Nanobody substitutions against a Microbispora putative lipoprotein

The target was the putative lipoprotein signal peptide-containing protein from Microbispora, or possibly one domain of it: MTNTTRARLSGAGLLAAALLLAGCTGGGRADPAHRSPVPLPSPTSSKQDISEANLAYLWPLTVDHGTIECLPSDNAVFVAPDGTTYALNDRAEKAGHPPITPIRAKGSGGGYISLGALLSTTLNLCGKG

The starting nanobody, numbered sequentially along the chain like the target, was: QVKLEESGGGLVQAGGSLRLSCAASGSISSINLMGWFRQAPGKEREFVADIFLGNGSTYYADSVKGRFTIYRDNYKNTVYLQMNSLKPEDTAVYYCNAFDLSKFKLYWGQGTQVTVSS

Backbone model:
């Protein structure tokens, strides 16, 4: 094999090309930062439809859509596709809505995904009714 | 634009402690939720903790409850994660995130490595 130049070209080309390819592969496929929320319209009432696409990585439920509502006294609730109205906060639980635990999603580490973004979005409705 | 800058990661022995910081800068007036996710090699990014910037309410993954505490500095737009009683399974890249409720945008930091040796 008289390809000493080919081996050096392969090394130099591999160095530059491999680094670029490795960087692209590592960043793009396992990168949750590229999964962006789809914007919700600005709320115009105390009630709004919402889906998994709107919260992306922050979506905390096993169902993929439903309706969020801020009821009087800042009771935050989620109406699931089956029609069940779940409590999103302690006020709503005290008002008699069932806990949302049965439809909470778990992350890959086994713990429940935070309700934080869903609750925050729901409480933003409270001034709009 | 919002920029998130994490710091405080490093190598620590099991049972030890670290404090992570996440400083937010830029157009941050409508950021209402900040938190931490982590990603171990070959695993999906998982929730760790978050805090509502309005009322200070906090949420924790079950795996970190009682060991980790999230809190904020009202004047520095900085959120901290105090990690105590660290275990080898806490080894991961920790990512700060921020949610802009008015724009419906999720921002991520670059990540800071936490390595817990046994």
């Amino acid at each position: 094999m008289t390809n000493t130049t080919r081996a050096r070209l392969s090394g130099a080309g591999l160095l530059a090309a491999a680094l670029l390819l490795a960087g692209c592969t590592g960043g793009g496929r396992a990168d949750p930062a590229h999964r962006s929320p789809v914007p919700l319209p600005s709320p115009t009432s105390s009630k709004q439809d919402i889906s998994e696409a709107n919260l992306a990585y922050l979506w905390p439920l096993t169902v993929d859509h439903g309706t969020i509502e801020c009821l009087p006294s800042d009771n935050a609730v989620f109406v699931a596709p089956d029609g069940t109205t779940y409590a999103l906060n302690d006020r709503a639980e005290k008002a008699g809505h069932p806990p949302i635990t049965p439809i909470r999603a778990k992350g890959s580490g086994g713990g429940y995904i935070s309700l934080g973004a869903l609750l925050s979005t729901t409480l933003n409705l409270c001034g709009k009714g | 634009q919002v920029k998130l800058e994490e710091s405080g990661g490093g190598l620590v022995q099991a049972g030890g402690s670290l404090r992570l910081s996440c400083a937010a800068s830029g157009s941050i007036s409508s950021i209402n939720l900040m938190g931490w996710f982590r990603q171990a090699p070959g695993k999906e990014r998982e929730f760790v903790a978050d805090i509502f910037l309005g009322n200070g309410s906090t949420y924790y993954a079950d795996s970190v409850k009682g060991r980790f505490t999230i809190y904020r500095d009202n004047y520095k737009n900085t959120v901290y994660l105090q990690m105590n009683s660290l275990k080898p399974e806490d080894t991961a890249v920790y990512y700060c995130n921020a949610f802009d409720l008015s724009k419906f945008k999720l921002y991520w930091g670059q990540g800071t490595q936490v390595t817990v040796s046994s």

All structures and binding changes described here are computational predictions rather than experimental observations.

1. The first mutant changed D to L at position 50 and Y to F at position 59, both in the binder's CDR2, and was predicted to bind worse than the starting design. In that template, D50 hydrogen-bonded to target S114 and Y59 rested against the same serine. Leucine cannot make that bond, and phenylalanine lacks the tyrosine hydroxyl, so the pair removed polar groups from around a polar target residue. That may have been the problem, but the mutant had no reliable pose in which to check it. The starting design remained the template.

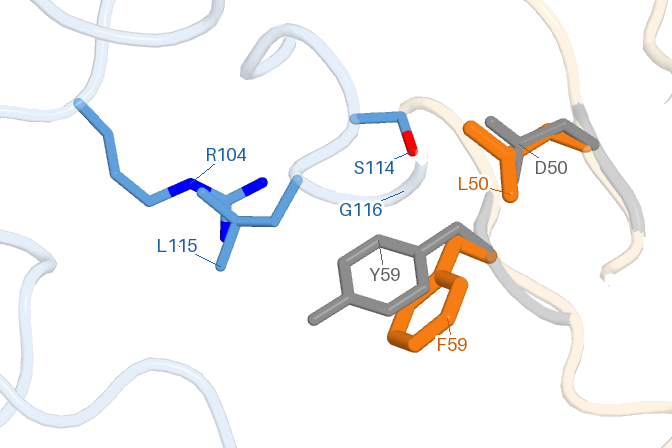
Y to F at position 59 and D to L at position 50, laid onto the earlier pose near target R104, S114, L115 and G116, with old side chains in gray, new ones in orange and target residues in blue. The close-ups each come from a single predicted structure, whose polar contacts are dashed; the text counts only contacts that most of the models share.

2. Changing L to Y at position 101 and F to I at position 104, both in CDR3, was predicted to impair binding. Binder L101 had touched target T121 and N124, while F104 reached across target P39, L40, N54, L55 and T121. The mutant could not be placed on the target with confidence. Isoleucine may have been too small to cover the surface that the ring had covered, although the bulkier tyrosine at 101 could also have been responsible. Neither substitution was kept.

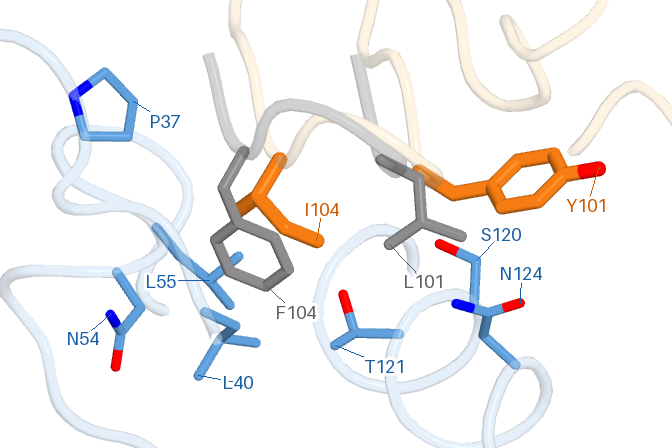
F to I at position 104 and L to Y at position 101, with target P37, L40, N54, L55, S120, T121 and N124.

3. With L to N at position 33 in CDR1 and L to Y at position 106 in CDR3, the next mutant was inferior by the score. The template's L33 lay against G116 and A117 on a target helix, and its L106 against target P37 and L58. Both patches offer mostly nonpolar surface, which may have been a poor match for an amide at 33 or a large, hydroxyl-bearing ring at 106. No dependable pose emerged, and the template stayed as it was.

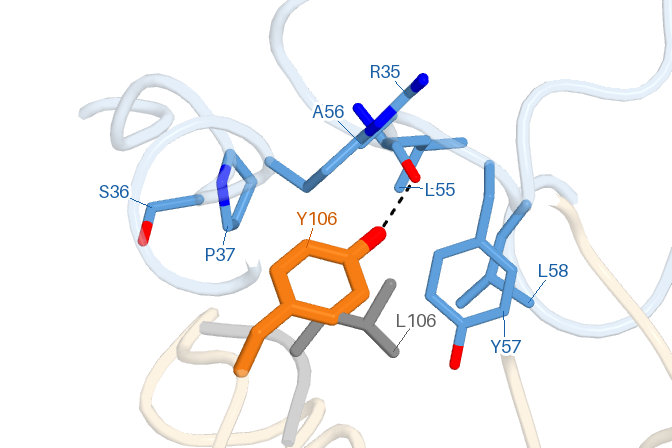
L to Y at position 106, with target R35, S36, P37, L55, Y57 and L58.

4. The combination of D to S at position 50 and F to Y at position 99 was predicted to be damaging. In CDR3, binder F99 had sat against target L55 and L58, where an added hydroxyl might have found no polar partner. Serine at 50 could still form hydrogen bonds, but it is shorter than aspartate and uncharged, so it may not have preserved the link to target S114. The pose was too uncertain to test either idea, and both substitutions were dropped.

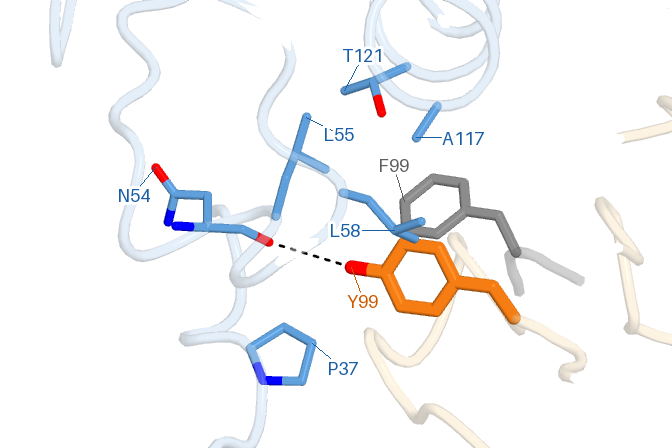
F to Y at position 99, with target P37, N54, L55, L58, A117 and T121.

5. Changing F to L at position 52 in CDR2 and F to W at position 104 was predicted to improve binding. Binder L52 kept the phenylalanine's contacts with target G116, L119 and S120, so an aromatic ring appeared unnecessary there. W104 retained the contacts with target P39, L40, N54, L55 and T121, extended to P37, and added hydrogen bonds to the backbone of V38 and N54. The pose shifted, and binder Y59 gained contact with target G116. Tryptophan offers a broader ring system and an NH donor, which made it the likelier source of the gain, though it was not tested alone. This mutant became the template.

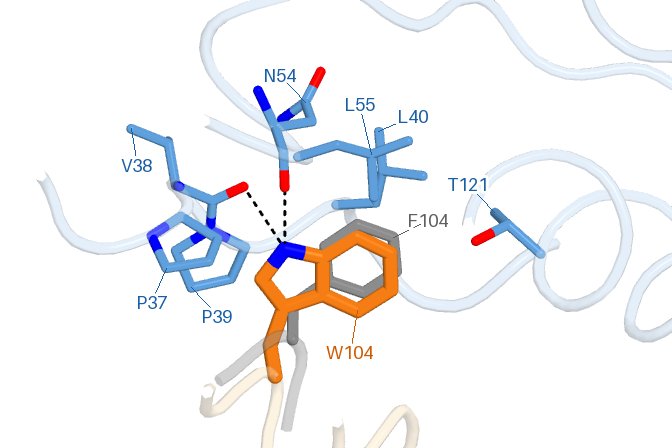
F to W at position 104, with target P37, V38, P39, L40, N54, L55 and T121.

6. A mutant with Y to I at position 59, F to D at position 99 and L to F at position 106 was predicted to bind far worse. In the template, Y59 covered target S114, L115 and G116, F99 met target P37, L55 and L58, and L106 shared P37 and L58. Putting a carboxylate among proline and leucines was an obvious chemical mismatch, since burying a charge without a partner is costly. However, the mutant also lost a ring at 59 and gained bulk at 106, and it gave no trustworthy pose that could separate these effects. None was carried forward.

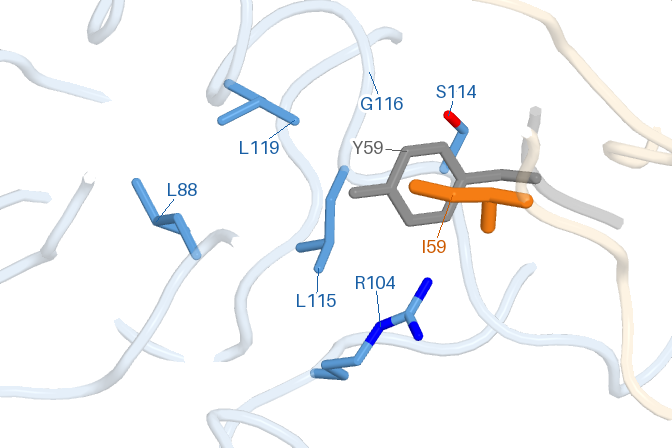
Y to I at position 59, with target L88, R104, S114, L115, G116 and L119.

7. Substituting I to T at position 28 in CDR1 and L to V at position 106 was predicted to destabilize the complex severely. Binder I28 had made no consistent contact with the target, while L106 lay against target P37 and L58. Valine remains hydrophobic but has less reach than leucine. The mutant's placement was uncertain, and the old contacts did not explain so large a loss from such modest changes. The template was retained.

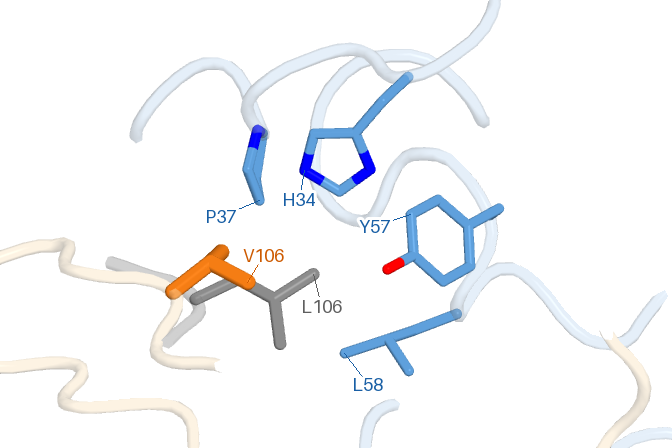
L to V at position 106, laid onto the earlier pose, with target H34, P37, Y57 and L58.

8. The mutant carrying N to G at position 32 in CDR1 and S to T at position 57 in CDR2 was far superior by the score. Binder N32 had hydrogen-bonded to target S120 in the starting design but only grazed it in the current template, and G32 did the same. Binder T57 made a faint contact with target L119, where the serine had made no lasting one. The pose moved, and a backbone hydrogen bond between binder E44 and target S108 disappeared. These small differences did not account for the size of the gain. Glycine's backbone freedom may have let CDR1 settle more comfortably, but that was only an inference. Both substitutions entered the template.

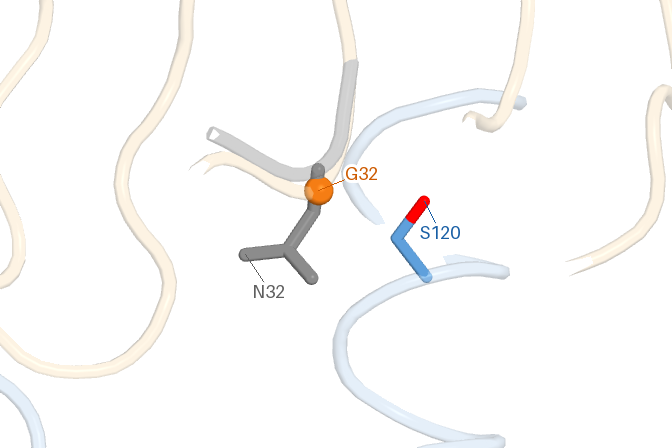
N to G at position 32, with target S120.

9. Pairing I to V at position 31 in CDR1 with L to V at position 106 was predicted to impair binding greatly. Binder I31 had no persistent target contact, and L106 was still lying against target P37 and L58. Each substitution removed just one carbon, yet no convincing pose was found. An indirect effect on the loops was possible, but the contacts offered no clear cause. The template did not change.

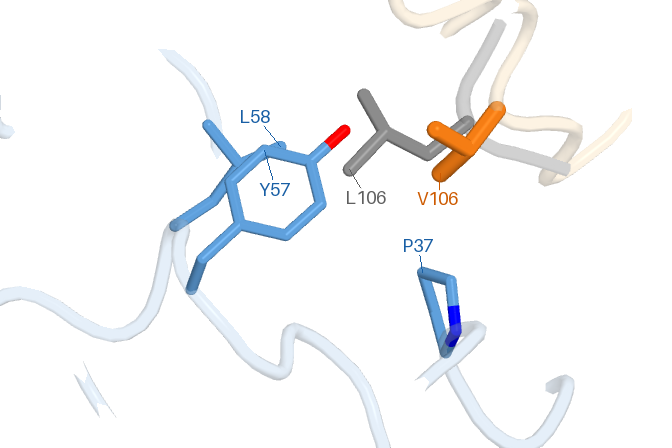
L to V at position 106, with target P37, Y57 and L58.

10. Changing N to T at position 55 in CDR2 and W to P at position 104 gave a mutant predicted to bind much worse. Binder residue 55 only brushed target L123, before and after. P104, by contrast, held on to target P39 alone, losing the tryptophan's contacts with P37, L40, N54, L55 and T121 and its hydrogen bonds to the V38 and N54 backbone. Elsewhere, binder F99 picked up target A117 and binder D62 lost target G111. Proline is small, has no NH donor and constrains the loop, so position 104 was the probable source of the damage. The mutant was discarded.

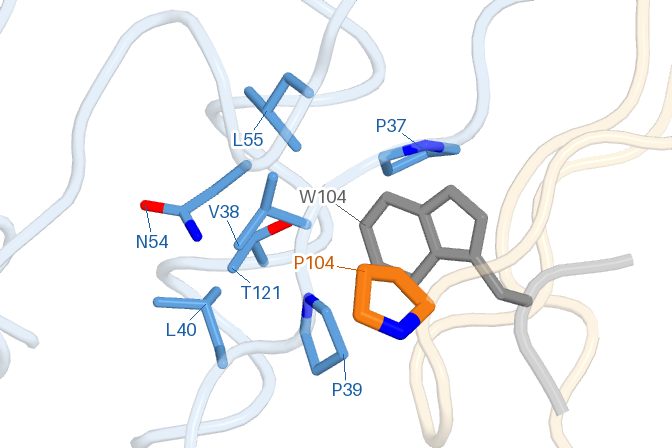
W to P at position 104, with target P37, V38, P39, L40, N54, L55 and T121.

11. The substitutions L to N at position 52 and W to S at position 104 were together predicted to be highly damaging. Binder L52 had lain along target G116, L119 and S120, and W104 had bridged the target's P37 to L40 loop and the helical residues N54, L55 and T121. The mutant had no well-defined pose. Serine could hardly span that site, which fitted the poor results of the mutants with isoleucine or proline there, and a polar amide beside target L119 may have added to the loss. The template kept L52 and W104.

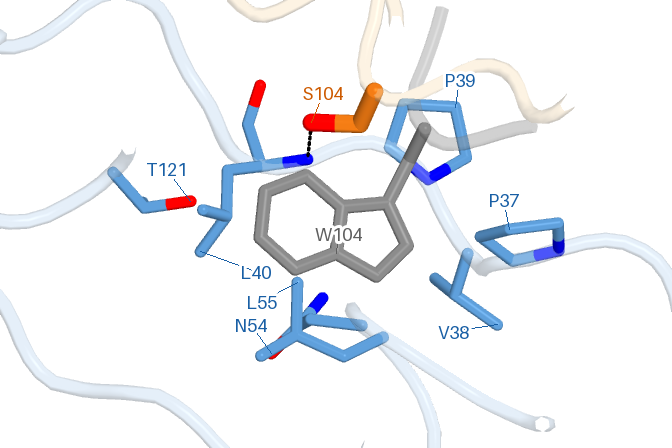
W to S at position 104, with target P37, V38, P39, L40, N54, L55 and T121.

12. A CDR1 mutant with G to R at position 32 and L to I at position 33 was far inferior by the score. R32 found no steady partner, where glycine had lightly touched target S120. I33 kept target A117 but lost G116. Binder L52 also lost target S120, and binder R45 lost a backbone hydrogen bond with target Y57. The long arginine, or isoleucine's branching close to the backbone, may have kept this loop from lying snugly against the helix. Neither was adopted.

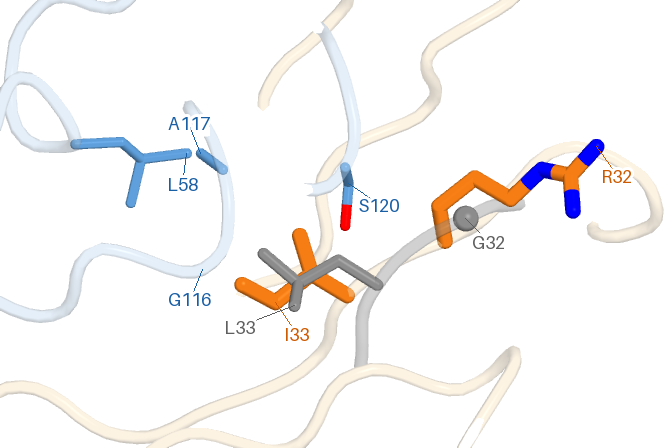
L to I at position 33 and G to R at position 32, with target L58, G116, A117 and S120.

13. Combining I to T at position 28, N to T at position 55 and L to V at position 106 was predicted to be advantageous. Binder T28 remained without a steady contact, and T55 skimmed target L123 as the asparagine had. V106 touched target P37, Y57 and L58 only lightly, in place of the leucine's firmer contact with P37 and L58. As the pose shifted, binder F99 exchanged target L58 for A117, and binder R45 lost both its packing and its backbone hydrogen bond with target Y57. The contacts did not explain the gain. Each substitution had already appeared in a much poorer mutant, and T28 and V106 had appeared together in mutant 7, so their effect seemed to depend on the surrounding sequence. All three went into the template.

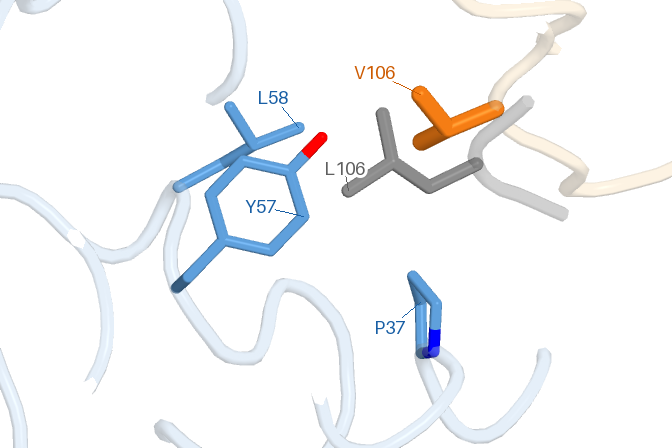
L to V at position 106, with target P37, Y57 and L58.

14. Changing T to E at position 57, Y to I at position 59 and L to I at position 101 was predicted to destabilize the complex. Binder E57 reached target N89 and L123 as well as L119, but all only faintly. I59 kept target L115 and lost G116, while I101 kept target N124 and lost S120. In the altered pose, binder L52 also left target G116, and binder F37 left target Y57. Thinner coverage of the helix around G116 and S120 was a plausible cause, though no single substitution could be blamed. The template was left unchanged.

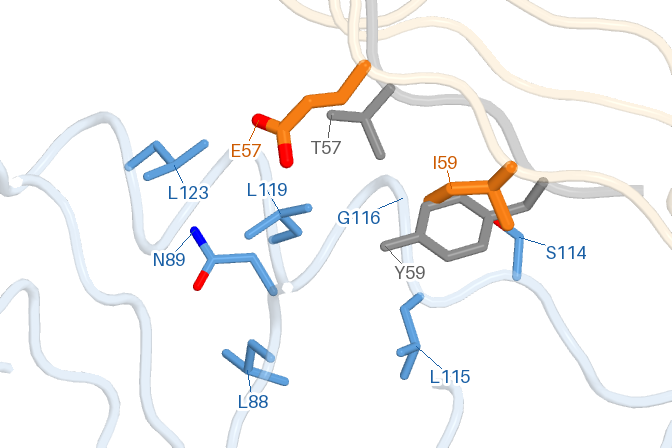
Y to I at position 59 and T to E at position 57, with target L88, N89, S114, L115, G116, L119 and L123.

15. The mutant with L to V at position 52, F to I at position 99 and L to G at position 101 was predicted to bind far worse. Binder V52 kept target G116 but no longer reached L119 or S120. I99 retained target A117 and traded L55 for L58. G101 gave up the leucine's packing against target S120 and N124, forming a backbone hydrogen bond to N124 instead. The pose shifted, with binder G32 gaining a backbone hydrogen bond to target S120 and W104 losing target P37. All three side chains had become smaller, and the new hydrogen bonds apparently did not make up for the lost nonpolar contact. These substitutions were not kept.

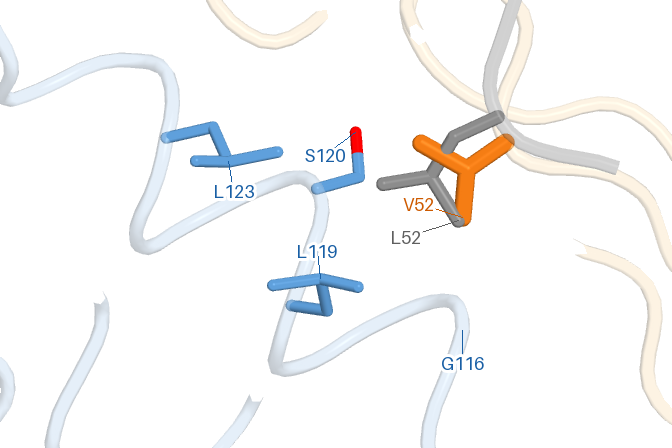
L to V at position 52, with target G116, L119, S120 and L123.

The best design overall was mutant 13, which had a confidently modelled interface and was predicted to bind far better than the start. It carried I to T at position 28, N to G at 32, F to L at 52, N to T at 55, S to T at 57, F to W at 104 and L to V at 106.

Its sequence was: QVKLEESGGGLVQAGGSLRLSCAASGSTSSIGLMGWFRQAPGKEREFVADILLGTGTTYYADSVKGRFTIYRDNYKNTVYLQMNSLKPEDTAVYYCNAFDLSKWKVYWGQGTQVTVSS

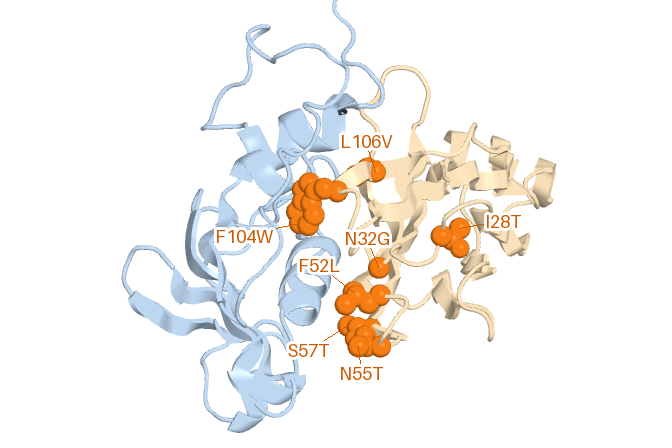
The whole final complex, with the target in pale blue, the binder in pale orange and the side chains that differ from the start as orange spheres.

For this target, the predictions favored a large aromatic residue at binder position 104. Tryptophan there covered target P37, P39, L40, N54, L55 and T121 and hydrogen-bonded to the backbone of V38 and N54. Along the target helix from L115 to N124, they favored leucines at binder positions 33, 52 and 101, tyrosine at 59 and phenylalanine at 99, which also met target L55. Binder D50 supplied a hydrogen bond to target S114. Framework residues completed the interface, with F47 on target S114 and F37 and W108 on target Y57, but these were never varied. At the margins, the best design had glycine at 32 and threonines at 28, 55 and 57, while the value of valine at 106 depended on context.

The predictions disfavored mutants that shrank residue 104, replaced D50 or Y59, put polar or charged groups at 33, 52 or 99, or placed arginine at 32 or a ring at 101 or 106. They also disfavored those with beta-branched replacements for the leucines at 33, 52 and 101. Because every mutant combined substitutions, these preferences are inferences from combinations rather than isolated effects.